The target is a DUF192 domain-containing protein from a Chloroflexota bacterium.

Target sequence: MVPPGLRWVGLLLLLGALACRSGDASTPRFPSRTPTASPAPPSPAPTPSPQQPVVVLEGVPFAVELAITPQERARGLAGRERLESGQGMLFLFEADGTPGFWMRGMLISLDMVWLDARGVVVGVTPDVPPVAPDASAPLYFPPRPVRYVLEIAAGRAAAAGIRPGSQAVFRGVPLPEGER

Starting minibinder, 66 residues: MSERERILEELDRYLNVRVFESPRSIRAAQAVLDILIALKKGEISAEEAQRRLDELKEKYPEVFQN

Predicted structure:
């Protein structure tokens, strides 16, 4: 479990308690090499744990956070500043329906992949941008009733070849018996 | 904080969700957004915005919790 501010707290590389050193040169009050504070190189995508839920579509695995409760679904990925190409959020509903999604509260663009109760893609809403807080916000709906929605970074559905008819394989997702 | 600012914050709070799961919640959200936009554009007063919000709360009581 990773708190929401984890990346932000990487700032903790603070120049905290600094040991003084003596010898040929005295304490750090003399010129000393400061560790490079350059931007870190792009981090590799984290390897999903064996228990992290995964949705596989067209042979491409997406490590997902789950939104199962109404409160989790209402929040979604709001406030998220980045989403790695192999990551997403899987929304699970208690019944088939036509939920409306919009992008208020989002900081990043998404692809919305609409899945029926059998895990079959019924539609893809690609490249959905964030909206300004005080602007008109379109609602996005599935073309047919769905049981699941997969939100992934914009462009990833096309890159994976995800299209209507694609079959999701769920791994580590709490599904009703017989829907795995 | 002005009455206009208070109403704007209240309207925005109702719209601070990613997903609407029922037809009534969708209709209520669209109506709240219409009020917010009209108020921000100066097309209606804060008093009129409050009146419209109160009407929505009566029409969709299950959407607007206390």
């Amino acid at each position: 479990m990773v708190p929401p501010g984890l990346r932000w707290v990487g700032l903790l590389l603070l120049l905290g308690a600094l040991a003084c050193r003596s010898g040929d040169a005295s304490t750090p009050r003399f010129p000393s090499r400061t560790p490079t504070a350059s931007p870190a190189p792009p981090s590799p995508a984290p390897t999903p744990s064996p228990q992290q839920p995964v949705v596989v579509l067209e042979g491409v695995p997406f490590a997902v956070e789950l939104a199962i409760t109404p409160q989790e679904r209402a929040r979604g990925l709001a406030g998220r500043e980045r989403l790695e190409s192999g990551q997403g959020m899987l929304f699970l509903f208690e019944a088939d329906g036509t939920p409306g999604f919009w992008m208020r509260g989002m900081l990043i663009s998404l692809d919305m992949v609409w899945l029926d109760a059998r895990g079959v893609v019924v539609g893809v809403t690609p490249d959905v941008p964030p909206v300004a807080p005080d602007a008109s916000a379109p609602l996005y709906f599935p073309p047919r009733p769905v049981r699941y929605v997969l939100e992934i970074a914009a462009g990833r559905a096309a890159a994976a070849g995800i299209r209507p008819g694609s079959q999701a394989v769920f791994r580590g997702v709490p599904l009703p018996e017989g829907e795995r | 904080m002005s009455e206009r600012e208070r109403i704007l914050e209240e309207l925005d709070r109702y719209l601070n969700v990613r997903v609407f799961e029922s037809p009534r919640s969708i209709r209520a959200a669209q109506a709240v957004l219409d009020i917010l936009i009209a108020l921000k554009k100066g097309e209606i007063s804060a008093e009129e915005a409050q009146r419209r919000l109160d009407e929505l709360k009566e029409k969709y009581p299950e959407v607007f919790q206390n």

The target site consists largely of loops, with aromatic residues (F93, F101, W102, F141) among charged ones (R73, R104, D134, E151). The binder meets it with helix 1, helix 2 and the loop between them. All structures and outcomes here are computed predictions about the interface, not measurements. Each design makes substitutions in the running best binder, initially the starting sequence.

## Design 1: D12W/R18I

Problem: Is the binder predicted to be worse after D12W/R18I than the running best?

Solution: Yes, it is predicted to bind far worse, and it cannot be placed reliably. Binder D12 and R18 normally form salt bridges with target R104 and E151, respectively. Neither replacement carries a charge to sustain those pairings.

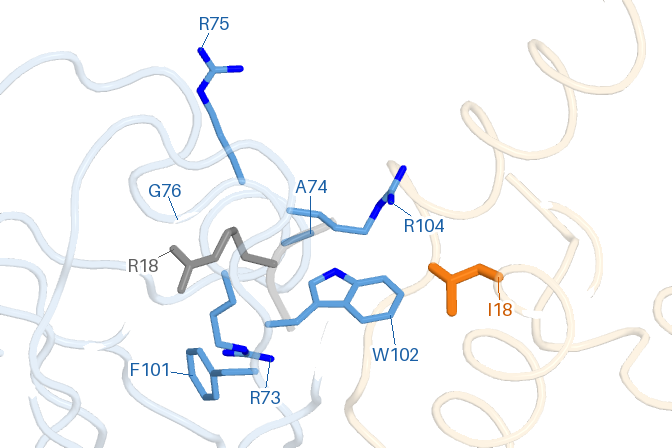
R18I, overlaid on the earlier pose near target A74 and W102, with the old side chain gray, the new one orange and target residues blue. Each close-up shows one of several predicted models, with close polar atoms joined by dashes; the text counts only contacts that most of the models share.

## Design 2: L15Y/F20N

Problem: Is L15Y/F20N predicted to improve on the running best?

Solution: No, it is a large predicted step backward, with no dependable binding position. Binder L15 and F20 both rest against target W102. Bulkier tyrosine and small, polar asparagine may each disturb that packing.

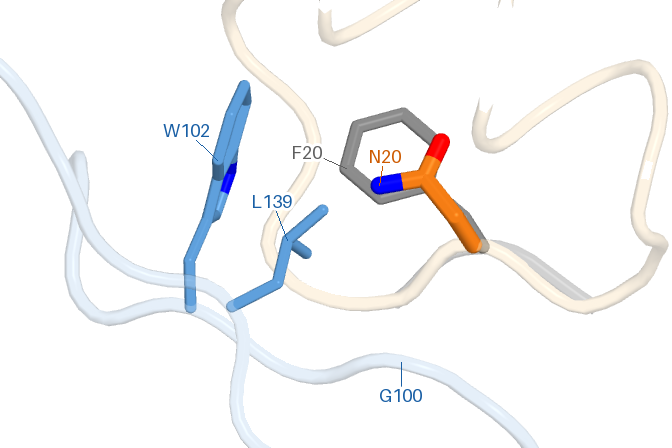
F20N, overlaid on the earlier pose beside target G100, W102 and L139.

## Design 3: R18I

Problem: How would R18I alone change engagement with the target?

Solution: It greatly weakens predicted engagement, leaving the binder's placement uncertain. Binder R18, in the loop, lies against target A74, A78 and M106, hydrogen-bonds to the W102 backbone and pairs with E151. Isoleucine probably lacks the necessary reach and polar tip. This substitution alone could account for design 1.

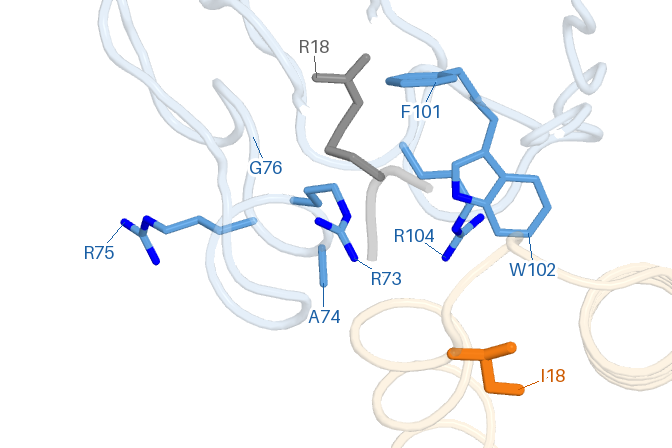
R18I, superimposed on the earlier pose among target A74, F101 and W102.

## Design 4: L15W/F20M

Problem: Does L15W/F20M damage the interface?

Solution: Yes, predicted binding suffers badly, and no trustworthy arrangement emerges. Both replacements are hydrophobic, so the packing of binder L15 and F20 around target W102 seems to depend on shape as well as oiliness.

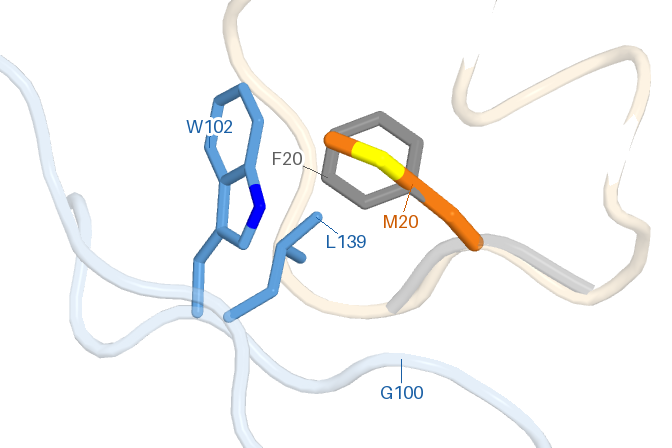
F20M beside target G100, W102 and L139.

## Design 5: R18L/F20E

Problem: Is the R18L/F20E variant expected to bind worse than the running best?

Solution: Yes, it is expected to bind far worse, and its position is unresolved. Leucine cannot reproduce the salt bridge to target E151, while glutamate would put a charge where the binder's phenyl ring meets target W102 and L139.

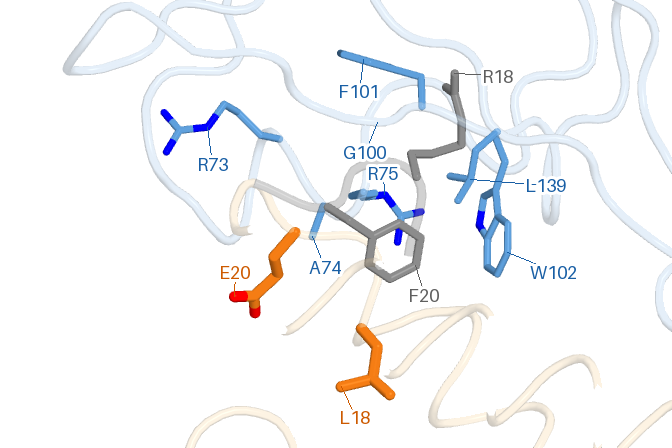
R18L/F20E, overlaid on the earlier pose near target A74, W102 and L139.

## Design 6: R18K/V19I

Problem: Would R18K/V19I be an improvement on the running best?

Solution: No, it is a predicted step backward. Binder K18 keeps the hydrogen bonds and the salt bridge to target E151, but its packing moves from target A74, A78 and M106 to G76, F91 and F101. Binder I19 touches target R73, F93 and F101, as valine does. The retained charge may explain why the loss is milder than with R18I, though either substitution could cause it.

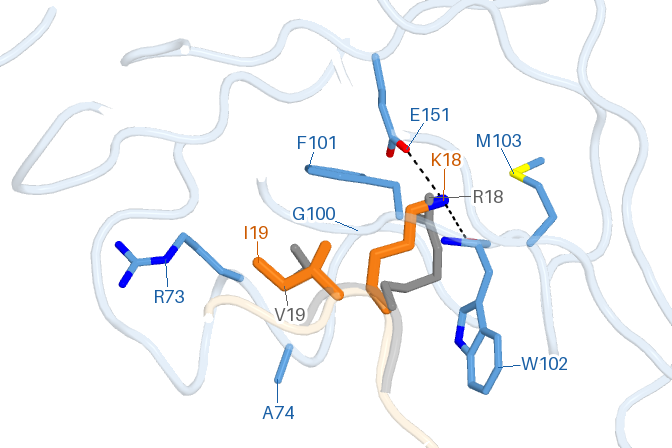
R18K/V19I among target R73, F101, W102 and E151.

## Design 7: V17E/R18Q

Problem: What would V17E/R18Q do to engagement?

Solution: It sharply weakens modelled engagement, yielding no convincing complex. Glutamate adds charge where binder V17 touches target A74. Glutamine can donate hydrogen bonds but cannot replace the charge that binder R18 offers target E151.

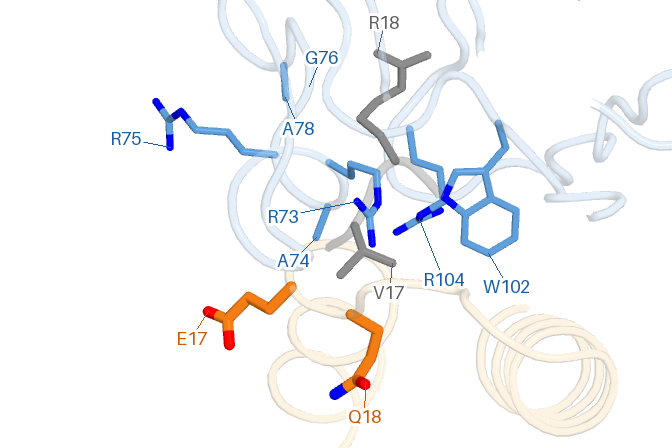
V17E/R18Q, superimposed on the earlier pose near target A74, A78 and W102.

## Design 8: K40E

Problem: Does K40E harm the interface?

Solution: No, predicted binding roughly holds, and the running best stays. Binder K40, on helix 2, forms a salt bridge with target D134, whereas glutamate only grazes that residue. This ion pair appears dispensable.

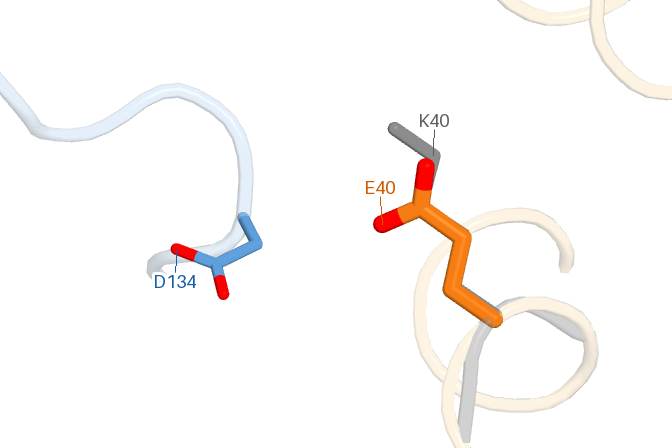
K40E near target D134, with the old binder overlaid on the new pose.

## Design 9: I26V

Problem: Is the binder predicted to be worse after I26V?

Solution: No, it is predicted to bind better and becomes the running best. Binder position 26, on helix 2, touches target F141 before and after. Valine is one carbon smaller and may fit more comfortably, but the contacts do not explain the gain.

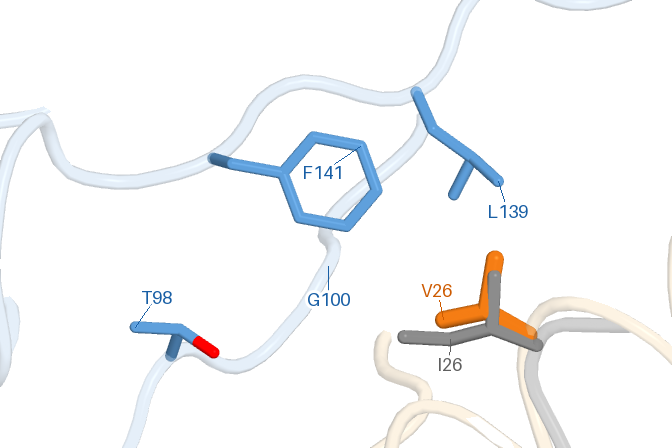
I26V beside target L139 and F141.

## Design 10: L15F/E21V

Problem: Is L15F/E21V predicted to be an advance?

Solution: No, it is a major predicted setback, without a reliable placement. Binder E21 sits near the like-charged target E94, but also forms a salt bridge with target R73. Valine removes both interactions, while phenylalanine enlarges binder position 15 beside target W102 and R104. Either substitution could be responsible.

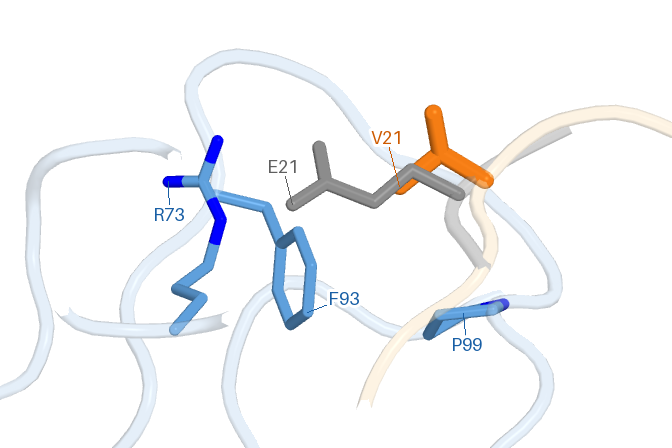
E21V near target R73, F93 and P99.

## Design 11: R18W/F20Y

Problem: How would R18W/F20Y alter engagement?

Solution: It weakens predicted engagement severely, and the binding position becomes doubtful. Tryptophan puts a rigid, neutral ring where binder R18 reaches target E151. Tyrosine adds a hydroxyl to the ring facing target W102 and L139, which may also be unwelcome.

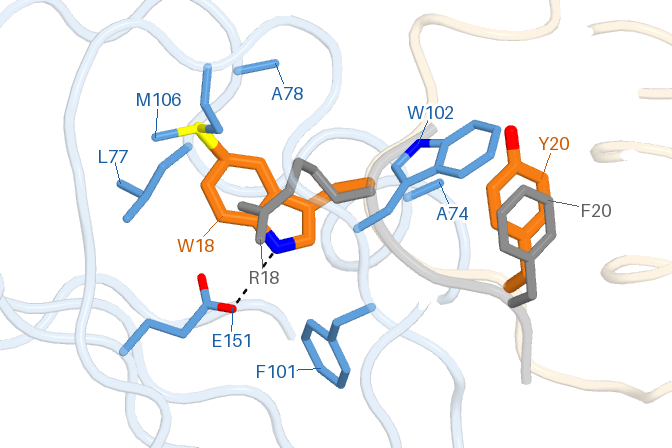
R18W/F20Y among target A78, W102, M106 and E151.

## Design 12: L15D/F20T

Problem: Would L15D/F20T damage the interface?

Solution: Yes, computed binding suffers greatly, with no credible placement. Binder L15 and F20 give way to smaller, polar residues that probably cannot cover target W102 as well.

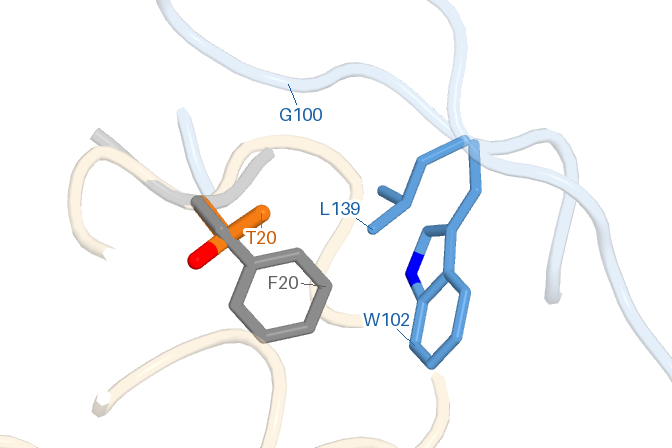
F20T beside target G100, W102 and L139.

## Design 13: N16D/L36F

Problem: Does N16D/L36F make a worse predicted binder than the running best?

Solution: No, it is predicted to bind better, and both substitutions are carried forward. On helix 2, binder L36 only brushes target R104, whereas F36 rests against target D134. Binder D16, in the loop, keeps a faint contact with target R104, whose charge may suit it. Elsewhere, binder V19 gains packing with target F91, and binder L33 with target W102. The fit seems snugger, but neither substitution can be credited alone.

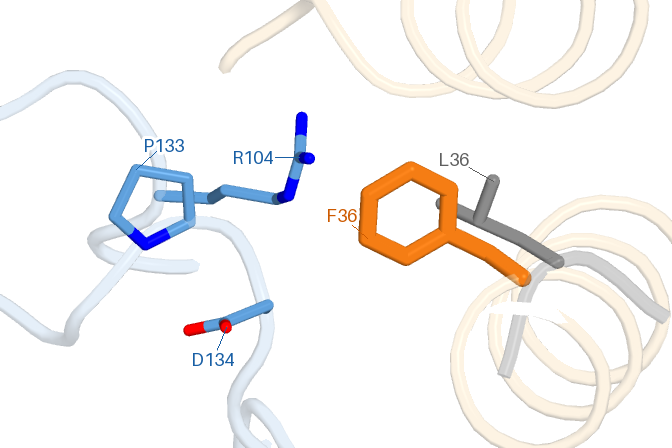
L36F near target R104, P133 and D134.

## Design 14: A29I/F36M

Problem: Is A29I/F36M expected to improve on the running best?

Solution: No, it is a large predicted step backward. Binder I29 presses against target W102, which alanine hardly reaches, while binder M36 gives up the packing on target D134. Binder K40 regains its salt bridge to that aspartate, evidently without compensating. Crowding at position 29 or the missing ring at 36 could be the cause.

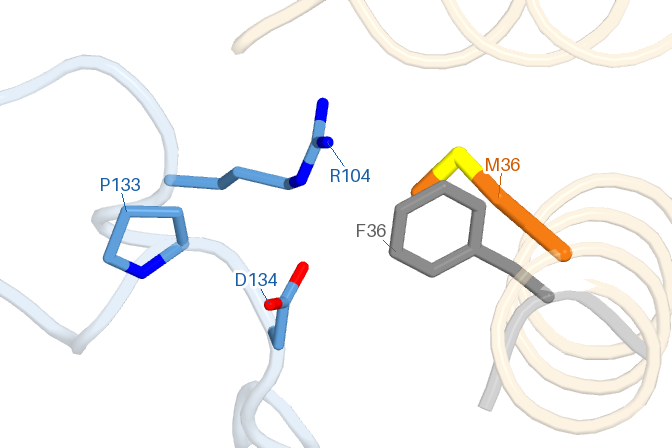
F36M near target R104, P133 and D134.

## Design 15: L33V/F36I

Problem: How would L33V/F36I affect engagement?

Solution: It weakens predicted engagement. Binder position 33 leaves target W102 and S136 for W8, outside the site, and binder I36 makes no lasting contact. Binder L15 also loses packing with target R104, and binder V19 with target F91 and F93. Shrinking these helix 2 residues together appears to unseat the binder.

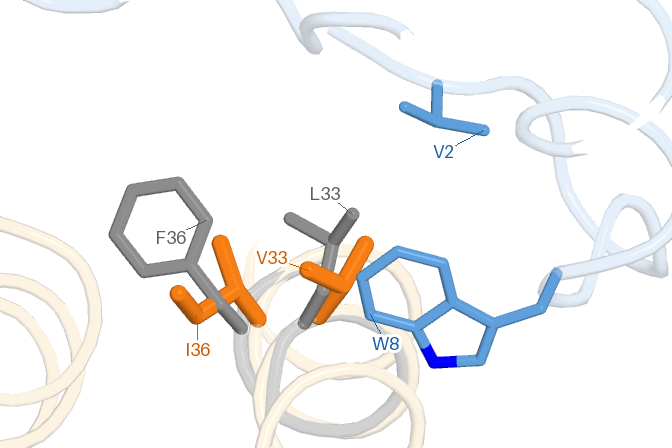
L33V/F36I near target V2 and W8, with the old binder overlaid on the new pose.

## Design 16: L15Q/F20Y

Problem: Does L15Q/F20Y impair the interface?

Solution: Yes, predicted binding suffers heavily. Binder Q15 still touches target W102 and R104 but loses a backbone hydrogen bond to the latter. Binder Y20 keeps the contacts with target G100, W102 and L139. Burying extra polar groups may be costly, though the contacts hardly explain so large a drop.

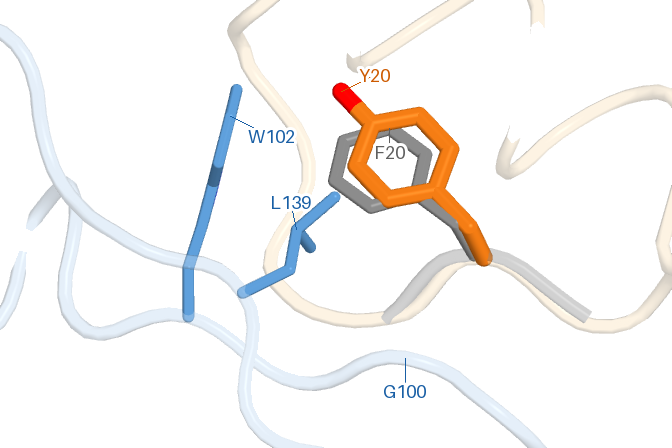
F20Y beside target G100, W102 and L139.

## Design 17: I7L/P23L

Problem: Is the binder expected to be worse after I7L/P23L?

Solution: No, it is expected to bind better and becomes the running best. Neither binder position, 7 in helix 1 or 23 in helix 2, touches the target consistently before or after, and binder R18 loses packing with target R75. Contacts therefore do not explain the gain. Leucine favors helices more than isoleucine or proline does, so the pair may steady the fold.

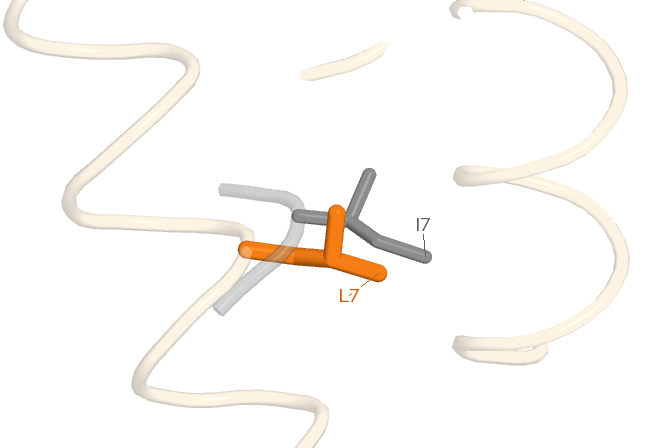
I7L, with no target residue close enough to draw.

## Design 18: I35V/A38L

Problem: Would I35V/A38L improve on the running best?

Solution: No, the two are predicted to be roughly equal, so the pair is not kept. The binder shifts on the target, but neither helix 2 position makes a persistent contact in either version.

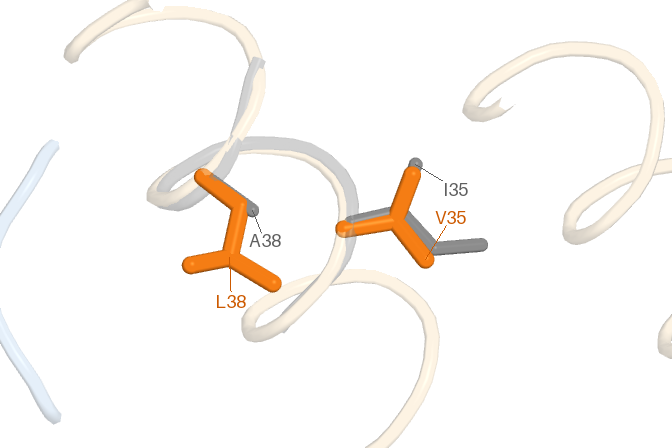
I35V/A38L, with no target residue near enough to be shown.

## What this target wants

The best design overall carries I7L/N16D/P23L/I26V/L36F. It has a confidently modelled interface and is predicted to bind far better than the start.

Final sequence: MSERERLLEELDRYLDVRVFESLRSVRAAQAVLDIFIALKKGEISAEEAQRRLDELKEKYPEVFQN

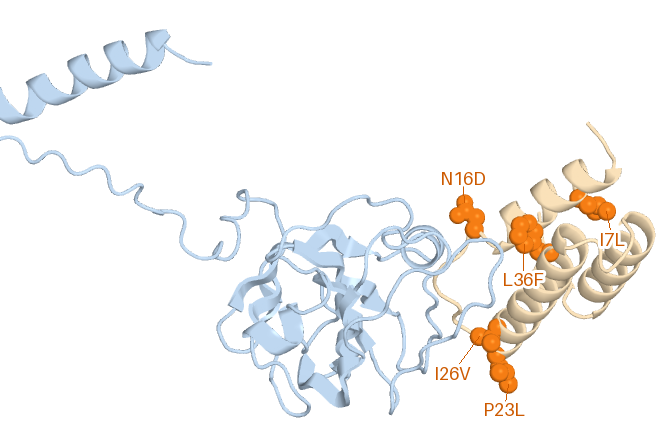
The final complex, with the target pale blue, the binder pale orange and side chains that differ from the start as orange spheres.

The predictions favor a binder loop, positions 17 to 21, that hydrogen-bonds to the target backbone at A74, G100 and W102. The clearest preference is for binder R18, long and positively charged, paired with target E151. Around it, binder V17 touches target A74, binder V19 meets target F91, F93 and F101, and binder E21 pairs with target R73.

They also favor closely fitted hydrophobic cover for target W102, supplied by binder L15, F20, A29 and L33, although none of these is varied alone. Helix 2 does best with compact V26 against target F141 and, in the company of binder D16, aromatic F36 against target D134. Leucines at binder positions 7 and 23 seem to help indirectly as a pair, while position 40 tolerates charge reversal.

The predictions argue against removing the charge at binder position 18, making 15 and 20 more polar or differently shaped, and shrinking 33 and 36 together. They favor preserving the central contacts and refining the positions around them.